The target is a 2OG-Fe(II) oxygenase from Burkholderiaceae.

Target sequence: MFIFQQVLDDVAEINARLADEILRRASTEPSAKASNADAWQSAADFFGRGDADKTFLVERVTAAMRQMNRLSGITTEDFEVILEGWSVVNRAGHHHNHHIHHSSVWSGVYYVRTPAESASAASRDGAIEFIDPRHAAPVTARSIRTIRPVSGSLLLFPSWLEHWVHPHYEAGERISIPFNIYLMPRMT

Starting minibinder sequence: SVWYGSKLVNEYIKLQKKLGALKHELAVNGGRMSEERRQEIRRQMAAVRKQMYAVFRKMKKEAAQ

Co-folded model of the target and the binder:
Amino acid sequence: MFIFQQVLDDVAEINARLADEILRRASTEPSAKASNADAWQSAADFFGRGDADKTFLVERVTAAMRQMNRLSGITTEDFEVILEGWSVVNRAGHHHNHHIHHSSVWSGVYYVRTPAESASAASRDGAIEFIDPRHAAPVTARSIRTIRPVSGSLLLFPSWLEHWVHPHYEAGERISIPFNIYLMPRMT
Amino acid sequence: SVWYGSKLVNEYIKLQKKLGALKHELAVNGGRMSEERRQEIRRQMAAVRKQMYAVFRKMKKEAAQ
């Protein structure tokens, strides 16, 4: 089970601009998913709103995808790559359940803003946990991988991988950009 | 190249999700279905694949302009 993670360098200004844009949208647009547990979610239009900041993220997401493809024996050039993404705003105490993403190969999240970190390194506030669905592990225990994202974190993982996001209780918003990557064989 | 952000790309993604749901239904429930029902789902899958091909050709045509 491979999970890509990277904290991008030199993104403070990009993240500030993205946060401003996303929060303005959250204040003026209804949530695209009314049943979210008090989280706001945009329409799946993030990358289509094209500017330099989105182009920067597409490049970083593409680089991560190529690395994961190599590790998985997938030759990226054999495929047309299709990317969709949206933005999410979570406030303190809000729950957000993530389920398996059907039809895509990779799923991921870019974290624009995370709340101030707890002084305790043991805190799971805002953490994302992944559960290995296979029971054939040599040591008989299922693997659970816990990641505590920070502003600038980029995660990429197989779309079939079940995961859960812990609510955060610190003041402030968690702002993220979930995305899906589809690999389509080239049509000659 | 990486495709994103157009109405045609969004339509392609909707069709991909429909195909995935049909595949999932066969995988989970196929053993409890009649052969007639399984073949109907396969026909629907073929129709969705044909639609996806058509949308992708339109995507390529727009990109060439």
């Amino acid at each position: 089970m491979f999970i890509f993670q990277q904290v991008l360098d030199d993104v403070a200004e990009i993240n500030a601009r993205l946060a401003d844009e996303i929060l303005r949208r959250a204040s003026t647009e209804p949530s695209a998913k009314a049943s979210n547990a008090d989280a706001w979610q945009s329409a799946a239009d993030f990358f289509g709103r094209g500017d330099a900041d989105k182009t920067f993220l597409v490049e970083r997401v593409t680089a991560a995808m190529r690395q994961m493809n190599r590790l998985s024996g997938i030759t990226t050039e054999d495929f047309e790559v299709i990317l969709e993404g949206w933005s999410v705003v979570n406030r303190a105490g809000h729950h957000h359940n993530h389920h398996i993403h059907h039809s895509s190969v990779w799923s991921g999240v870019y974290y624009v803003r995370t709340p101030a970190e707890s002084a305790s390194a043991a805190s799971r506030d805002g953490a994302i946990e992944f559960i290995d669905p296979r029971h054939a592990a040599p040591v008989t225990a299922r693997s659970i991988r816990t990641i505590r994202p920070v502003s600038g974190s980029l995660l990429l993982f197989p779309s079939w991988l079940e995961h859960w996001v812990h609510p955060h209780y610190e003041a402030g918003e968690r702002i993220s950009i979930p995305f899906n990557i589809y690999l389509m064989p080239r049509m000659t | 190249s990486v495709w994103y952000g157009s109405k045609l790309v969004n339509e392609y993604i909707k069709l991909q999700k429909k195909l995935g749901a049909l595949k999932h239904e066969l995988a989970v429930n196929g053993g409890r279905m009649s052969e007639e029902r399984r073949q109907e789902i396969r026909r629907q899958m073929a129709a969705v694949r044909k639609q996806m091909y058509a949308v992708f050709r339109k995507m390529k045509k727009e990109a060439a302009q």

All structures and binding outcomes described here are computed predictions, not measurements.

The first mutant, K17E, ranks far worse than the starting design, which serves as the initial reference. K17, in helix 1 of the binder, forms a salt bridge with target E84, whereas the mutant cannot be placed on the target with confidence. Glutamate probably turns an attraction between opposite charges into a repulsion.

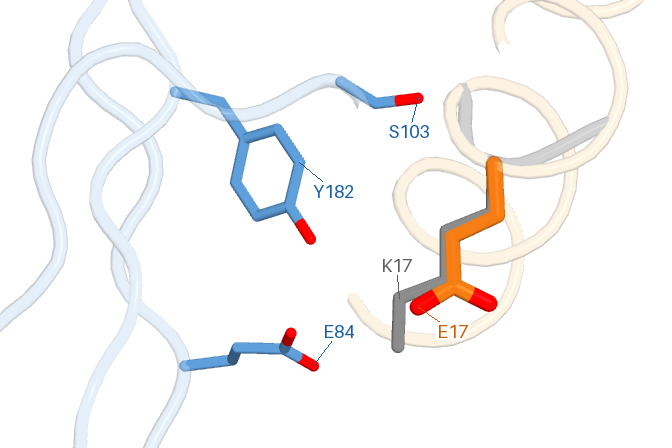
K17E overlaid on the earlier design's pose, with the old side chain in gray, the new one in orange and target E84, S103 and Y182 in blue. The close-ups each come from a single predicted structure, whose polar contacts are dashed; only those that persist from model to model count as bonds in the text.

With S1W, at the binder's N-terminus, predicted binding is weaker. The serine only grazes target E80, V81 and R186, and the mutant has no reliable pose. A bulky indole may be hard to accommodate here, although the contacts do not establish this.

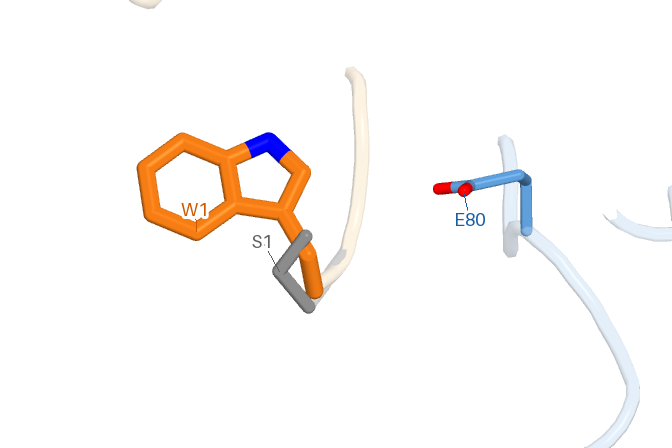
S1W beside target E80.

V9I, in helix 1, makes predicted affinity fall sharply. The valine makes marginal contact with target I82, yet one added methylene group leaves the binding mode uncertain. So light a contact does not explain the loss; the larger side chain may disturb nearby packing.

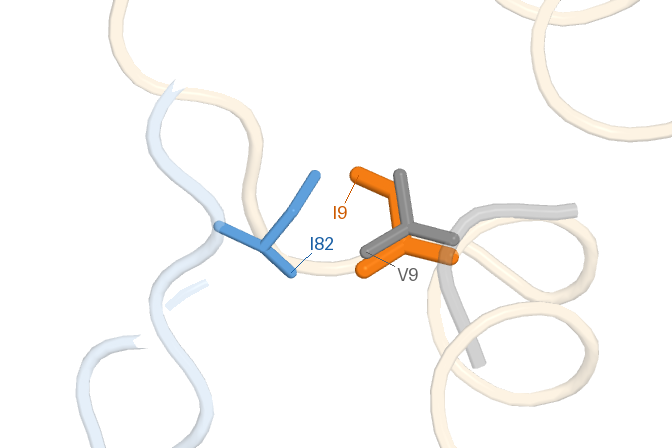
V9I with target I82.

Q16H, also in helix 1, ranks better and becomes the reference. Like glutamine, histidine lies against target S103 and Y182 and hydrogen-bonds to the S103 backbone, though the bond from the binder's own backbone to S103 is lost. The gain may come from presenting a flat, less flexible side chain to the same surface.

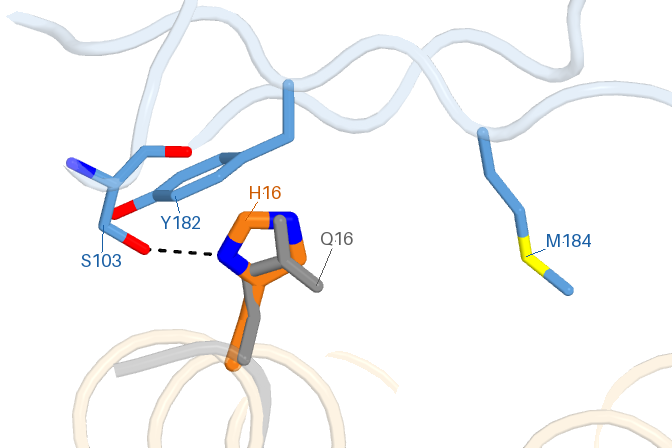
Q16H among target S103, Y182 and M184.

H24Q leaves predicted affinity essentially unchanged and is not kept. Neither histidine nor glutamine makes a persistent target contact from this site farther along helix 1, which is consistent with a position outside the interface.

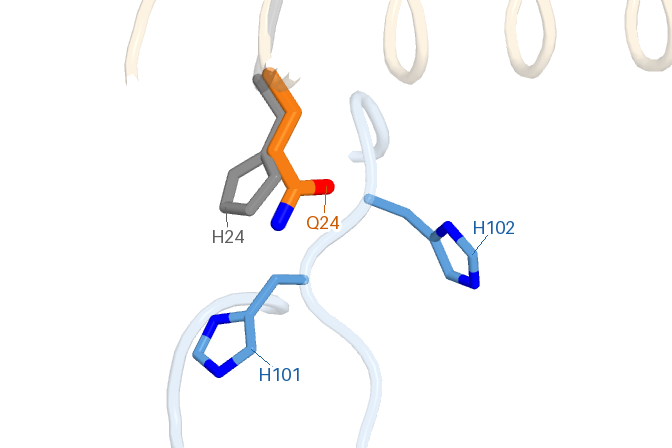
H24Q, shown with target H101 and H102.

The S1M mutant ranks about level with the reference, so serine stays. In both designs, binder residue 1 forms a main-chain hydrogen bond with the backbone of target V81. That bond requires no particular side chain, and methionine adds no further contact.

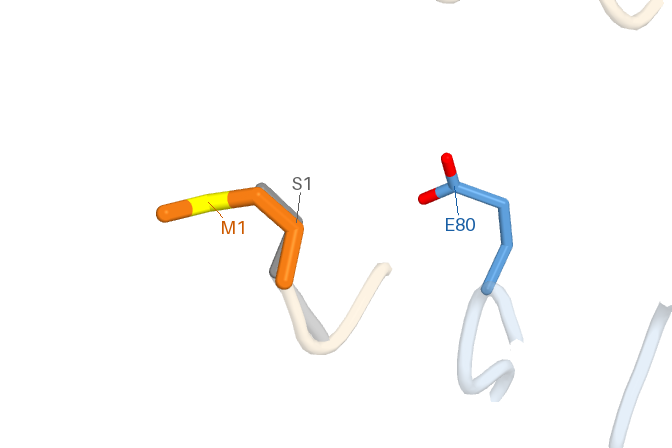
S1M near target E80.

Predicted binding is much weaker with G5N, in the binder's N-terminal loop. The glycine lightly brushes target F47 and G48, and the asparagine mutant yields no dependable model of the complex. Glycine fits tight spaces and permits unusual backbone angles, either of which may matter here.

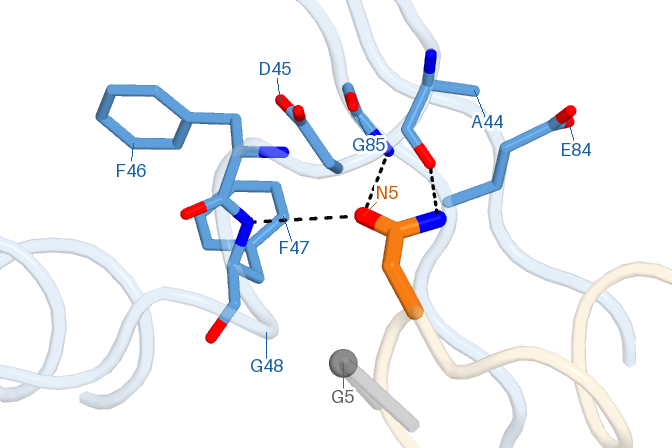
G5N with the surrounding target residues, including A44, F47, G48 and E84.

W3I, in the same loop, ranks far worse. The tryptophan hydrogen-bonds to target E80 and rests on I82, while its backbone pairs with those of target V81 and L83. With isoleucine, no convincing pose emerges. Isoleucine lacks both the broad ring and the side-chain hydrogen-bond donor, which plausibly hold the loop in register along the target strand.

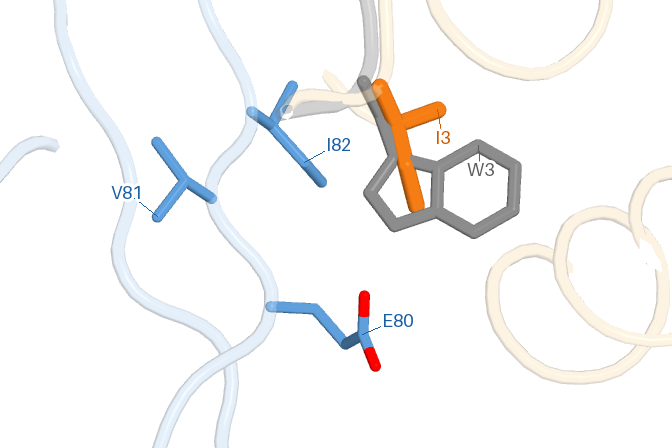
W3I alongside target E80, V81 and I82.

S1R produces no appreciable change in predicted affinity and is not carried forward. The backbone hydrogen bond to target V81 gives way to glancing contacts with E80, V81 and R186. Although arginine could in principle pair with target E80, no salt bridge appears.

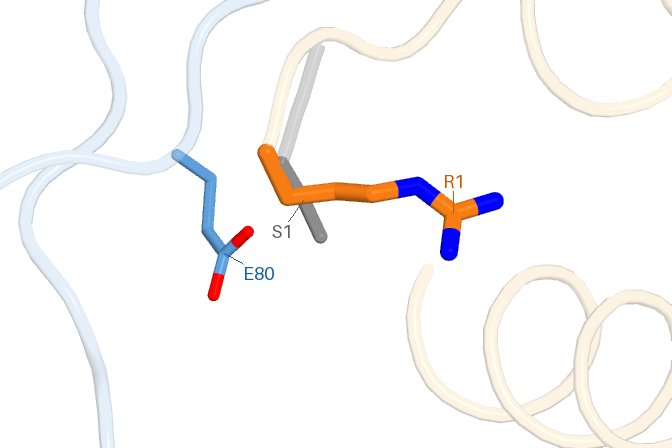
S1R next to target E80.

Predicted affinity falls steeply with I13E. From helix 1, the isoleucine nestles against target I82, E84 and Y182, while the mutant's placement is unreliable. Glutamate would put a charge against largely nonpolar surface and beside the acidic E84, and both effects are likely to be costly.

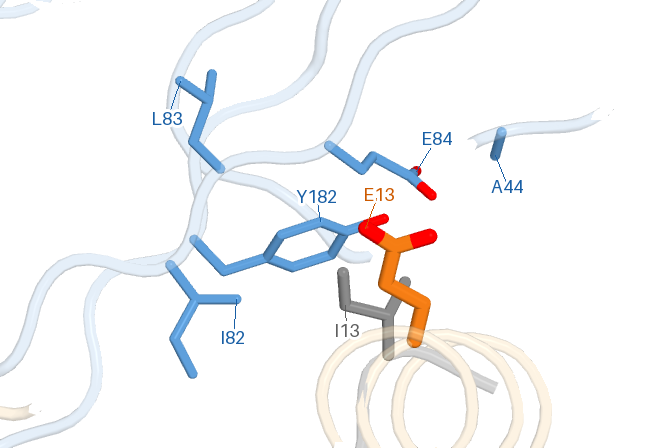
I13E superimposed on the earlier design's pose, with target residues including I82, E84 and Y182.

F56D, in helix 2, weakens predicted binding. The phenylalanine lies against target E80 and M184; the aspartate touches target M187 and brings its negative charge close to E80. Repulsion and the loss of the ring probably outweigh a new contact between binder H16 and target M184.

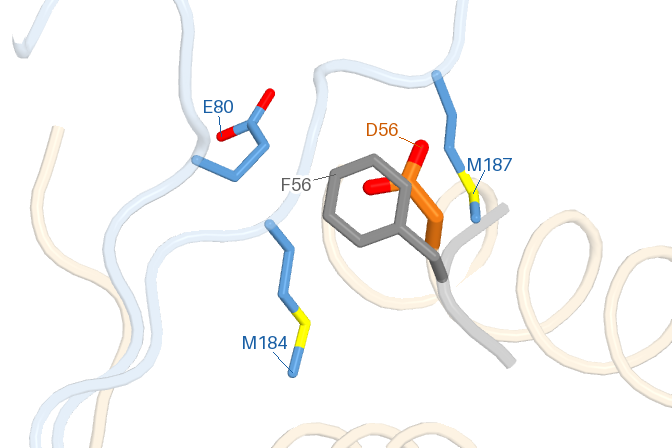
F56D with target E80, M184 and M187.

Y4F, in the N-terminal loop, ranks worse than the reference. Both rings sit on the hydrophobic patch formed by target F47, V58 and L83. Only the hydroxyl group is removed, and the contacts offer no explanation for the decline.

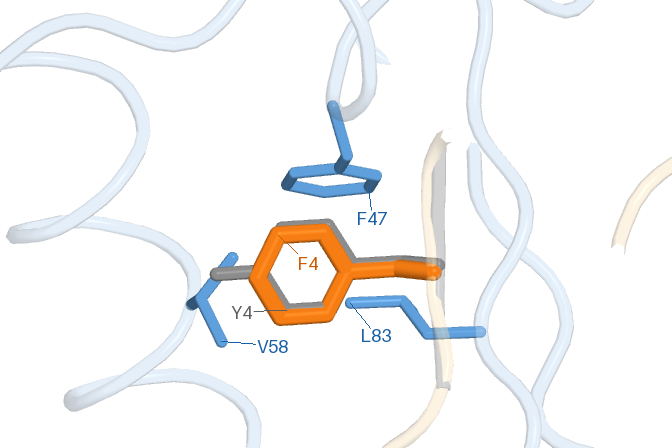
Y4F against target F47, V58 and L83.

With Y4L, predicted binding is about as strong as in the reference, and tyrosine is retained. Leucine reaches the same target residues, F47, V58 and L83. Elsewhere, binder H16 gains contact with target M184, binder F56 loses it, and the salt bridge from binder K17 to target E84 disappears. Since leucine has neither a ring nor a hydroxyl, neither feature seems essential at position 4.

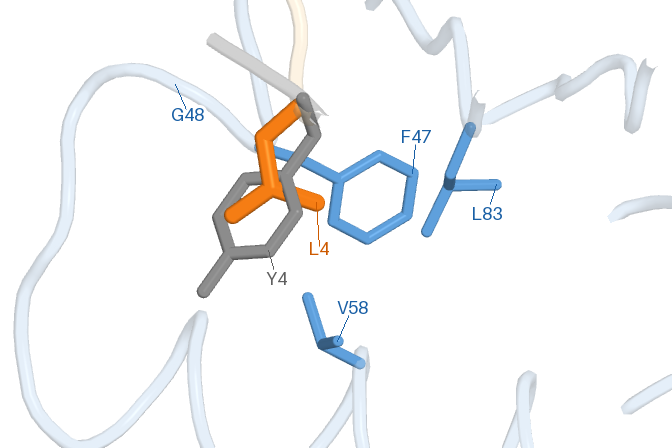
Y4L with target F47, G48, V58 and L83.

H16M ranks much the same as the reference, which keeps its histidine. Methionine gives up the hydrogen bond and packing with target S103, retains Y182, and reaches I82 and M184. Meanwhile, binder Y12 and F56 both lose contact with target M184. The new nonpolar packing may roughly offset these losses.

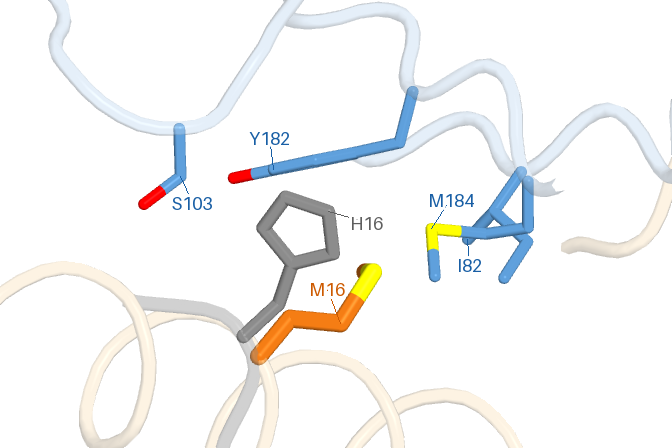
H16M among target I82, S103, Y182 and M184.

Predicted affinity rises with Y12L, and this substitution joins Q16H in the reference. Both tyrosine and leucine contact target I82 and M184 from helix 1, so the partners alone do not account for the gain. The smaller leucine may fit these nonpolar side chains more comfortably.

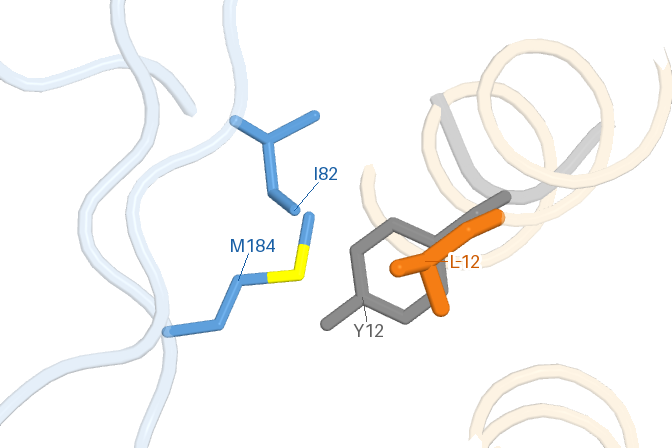
Y12L beside target I82 and M184.

H16F strengthens predicted binding and is carried forward. In the reference containing L12, the histidine touches target Y182 and M184 and no longer hydrogen-bonds to S103. Phenylalanine keeps those packing contacts and extends to target I82 and L83, suggesting that a nonpolar ring suits this largely hydrophobic surface better than a polar one.

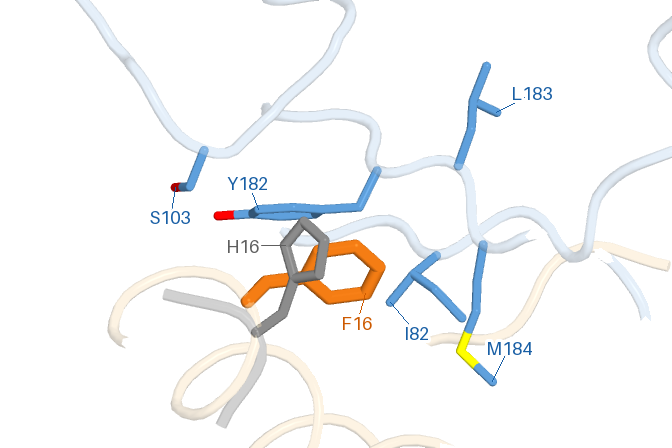
H16F with target I82, S103, Y182, L183 and M184.

The best design overall differs from the start by Y12L and Q16F, the latter reached by way of histidine. It ranks far better than the starting design, and its interface is predicted with confidence.

Final sequence: SVWYGSKLVNELIKLFKKLGALKHELAVNGGRMSEERRQEIRRQMAAVRKQMYAVFRKMKKEAAQ

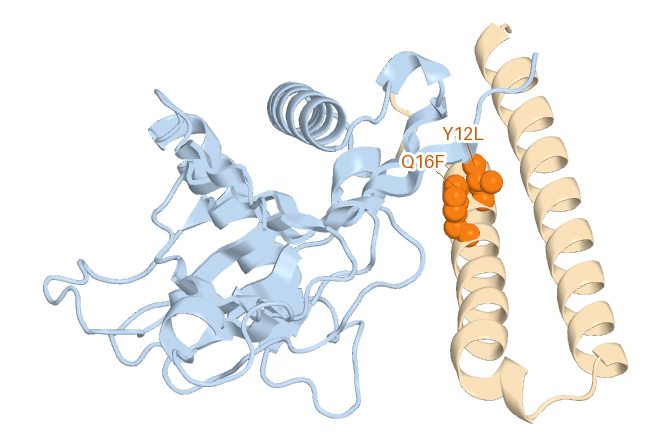
The final complex, with the target in pale blue, the binder in pale orange and the side chains that differ from the start as orange spheres.

The predictions favor a binder that pairs its N-terminal loop with the target strand running from E80 to E84 and covers the adjoining hydrophobic surface with its helices. In the loop, they favor tryptophan at position 3, which combines backbone pairing with side-chain contacts to target E80 and I82, and tyrosine or leucine, rather than phenylalanine, at position 4 against target F47, V58 and L83. In helix 1, they favor nonpolar side chains, L12, I13 and F16, over target I82, Y182 and M184, with the positive K17 facing target E84. In helix 2, the aromatic F56 is preferred to an acid beside target E80 and M184. Binder V2 also meets target T62, V81 and L83, and binder Y53 rests on target M184 and M187 while hydrogen-bonding to the P185 backbone, although neither position is tested by substitution.

The changes to avoid, according to the predictions, are acidic residues at binder positions 13, 17 and 56, all near target glutamates, along with enlargement of G5 to asparagine or V9 to isoleucine, and tryptophan at position 1. The other substitutions at positions 1 and 24 make little difference. The predicted gains come from refining how binder positions 12 and 16 fit the target's hydrophobic surface.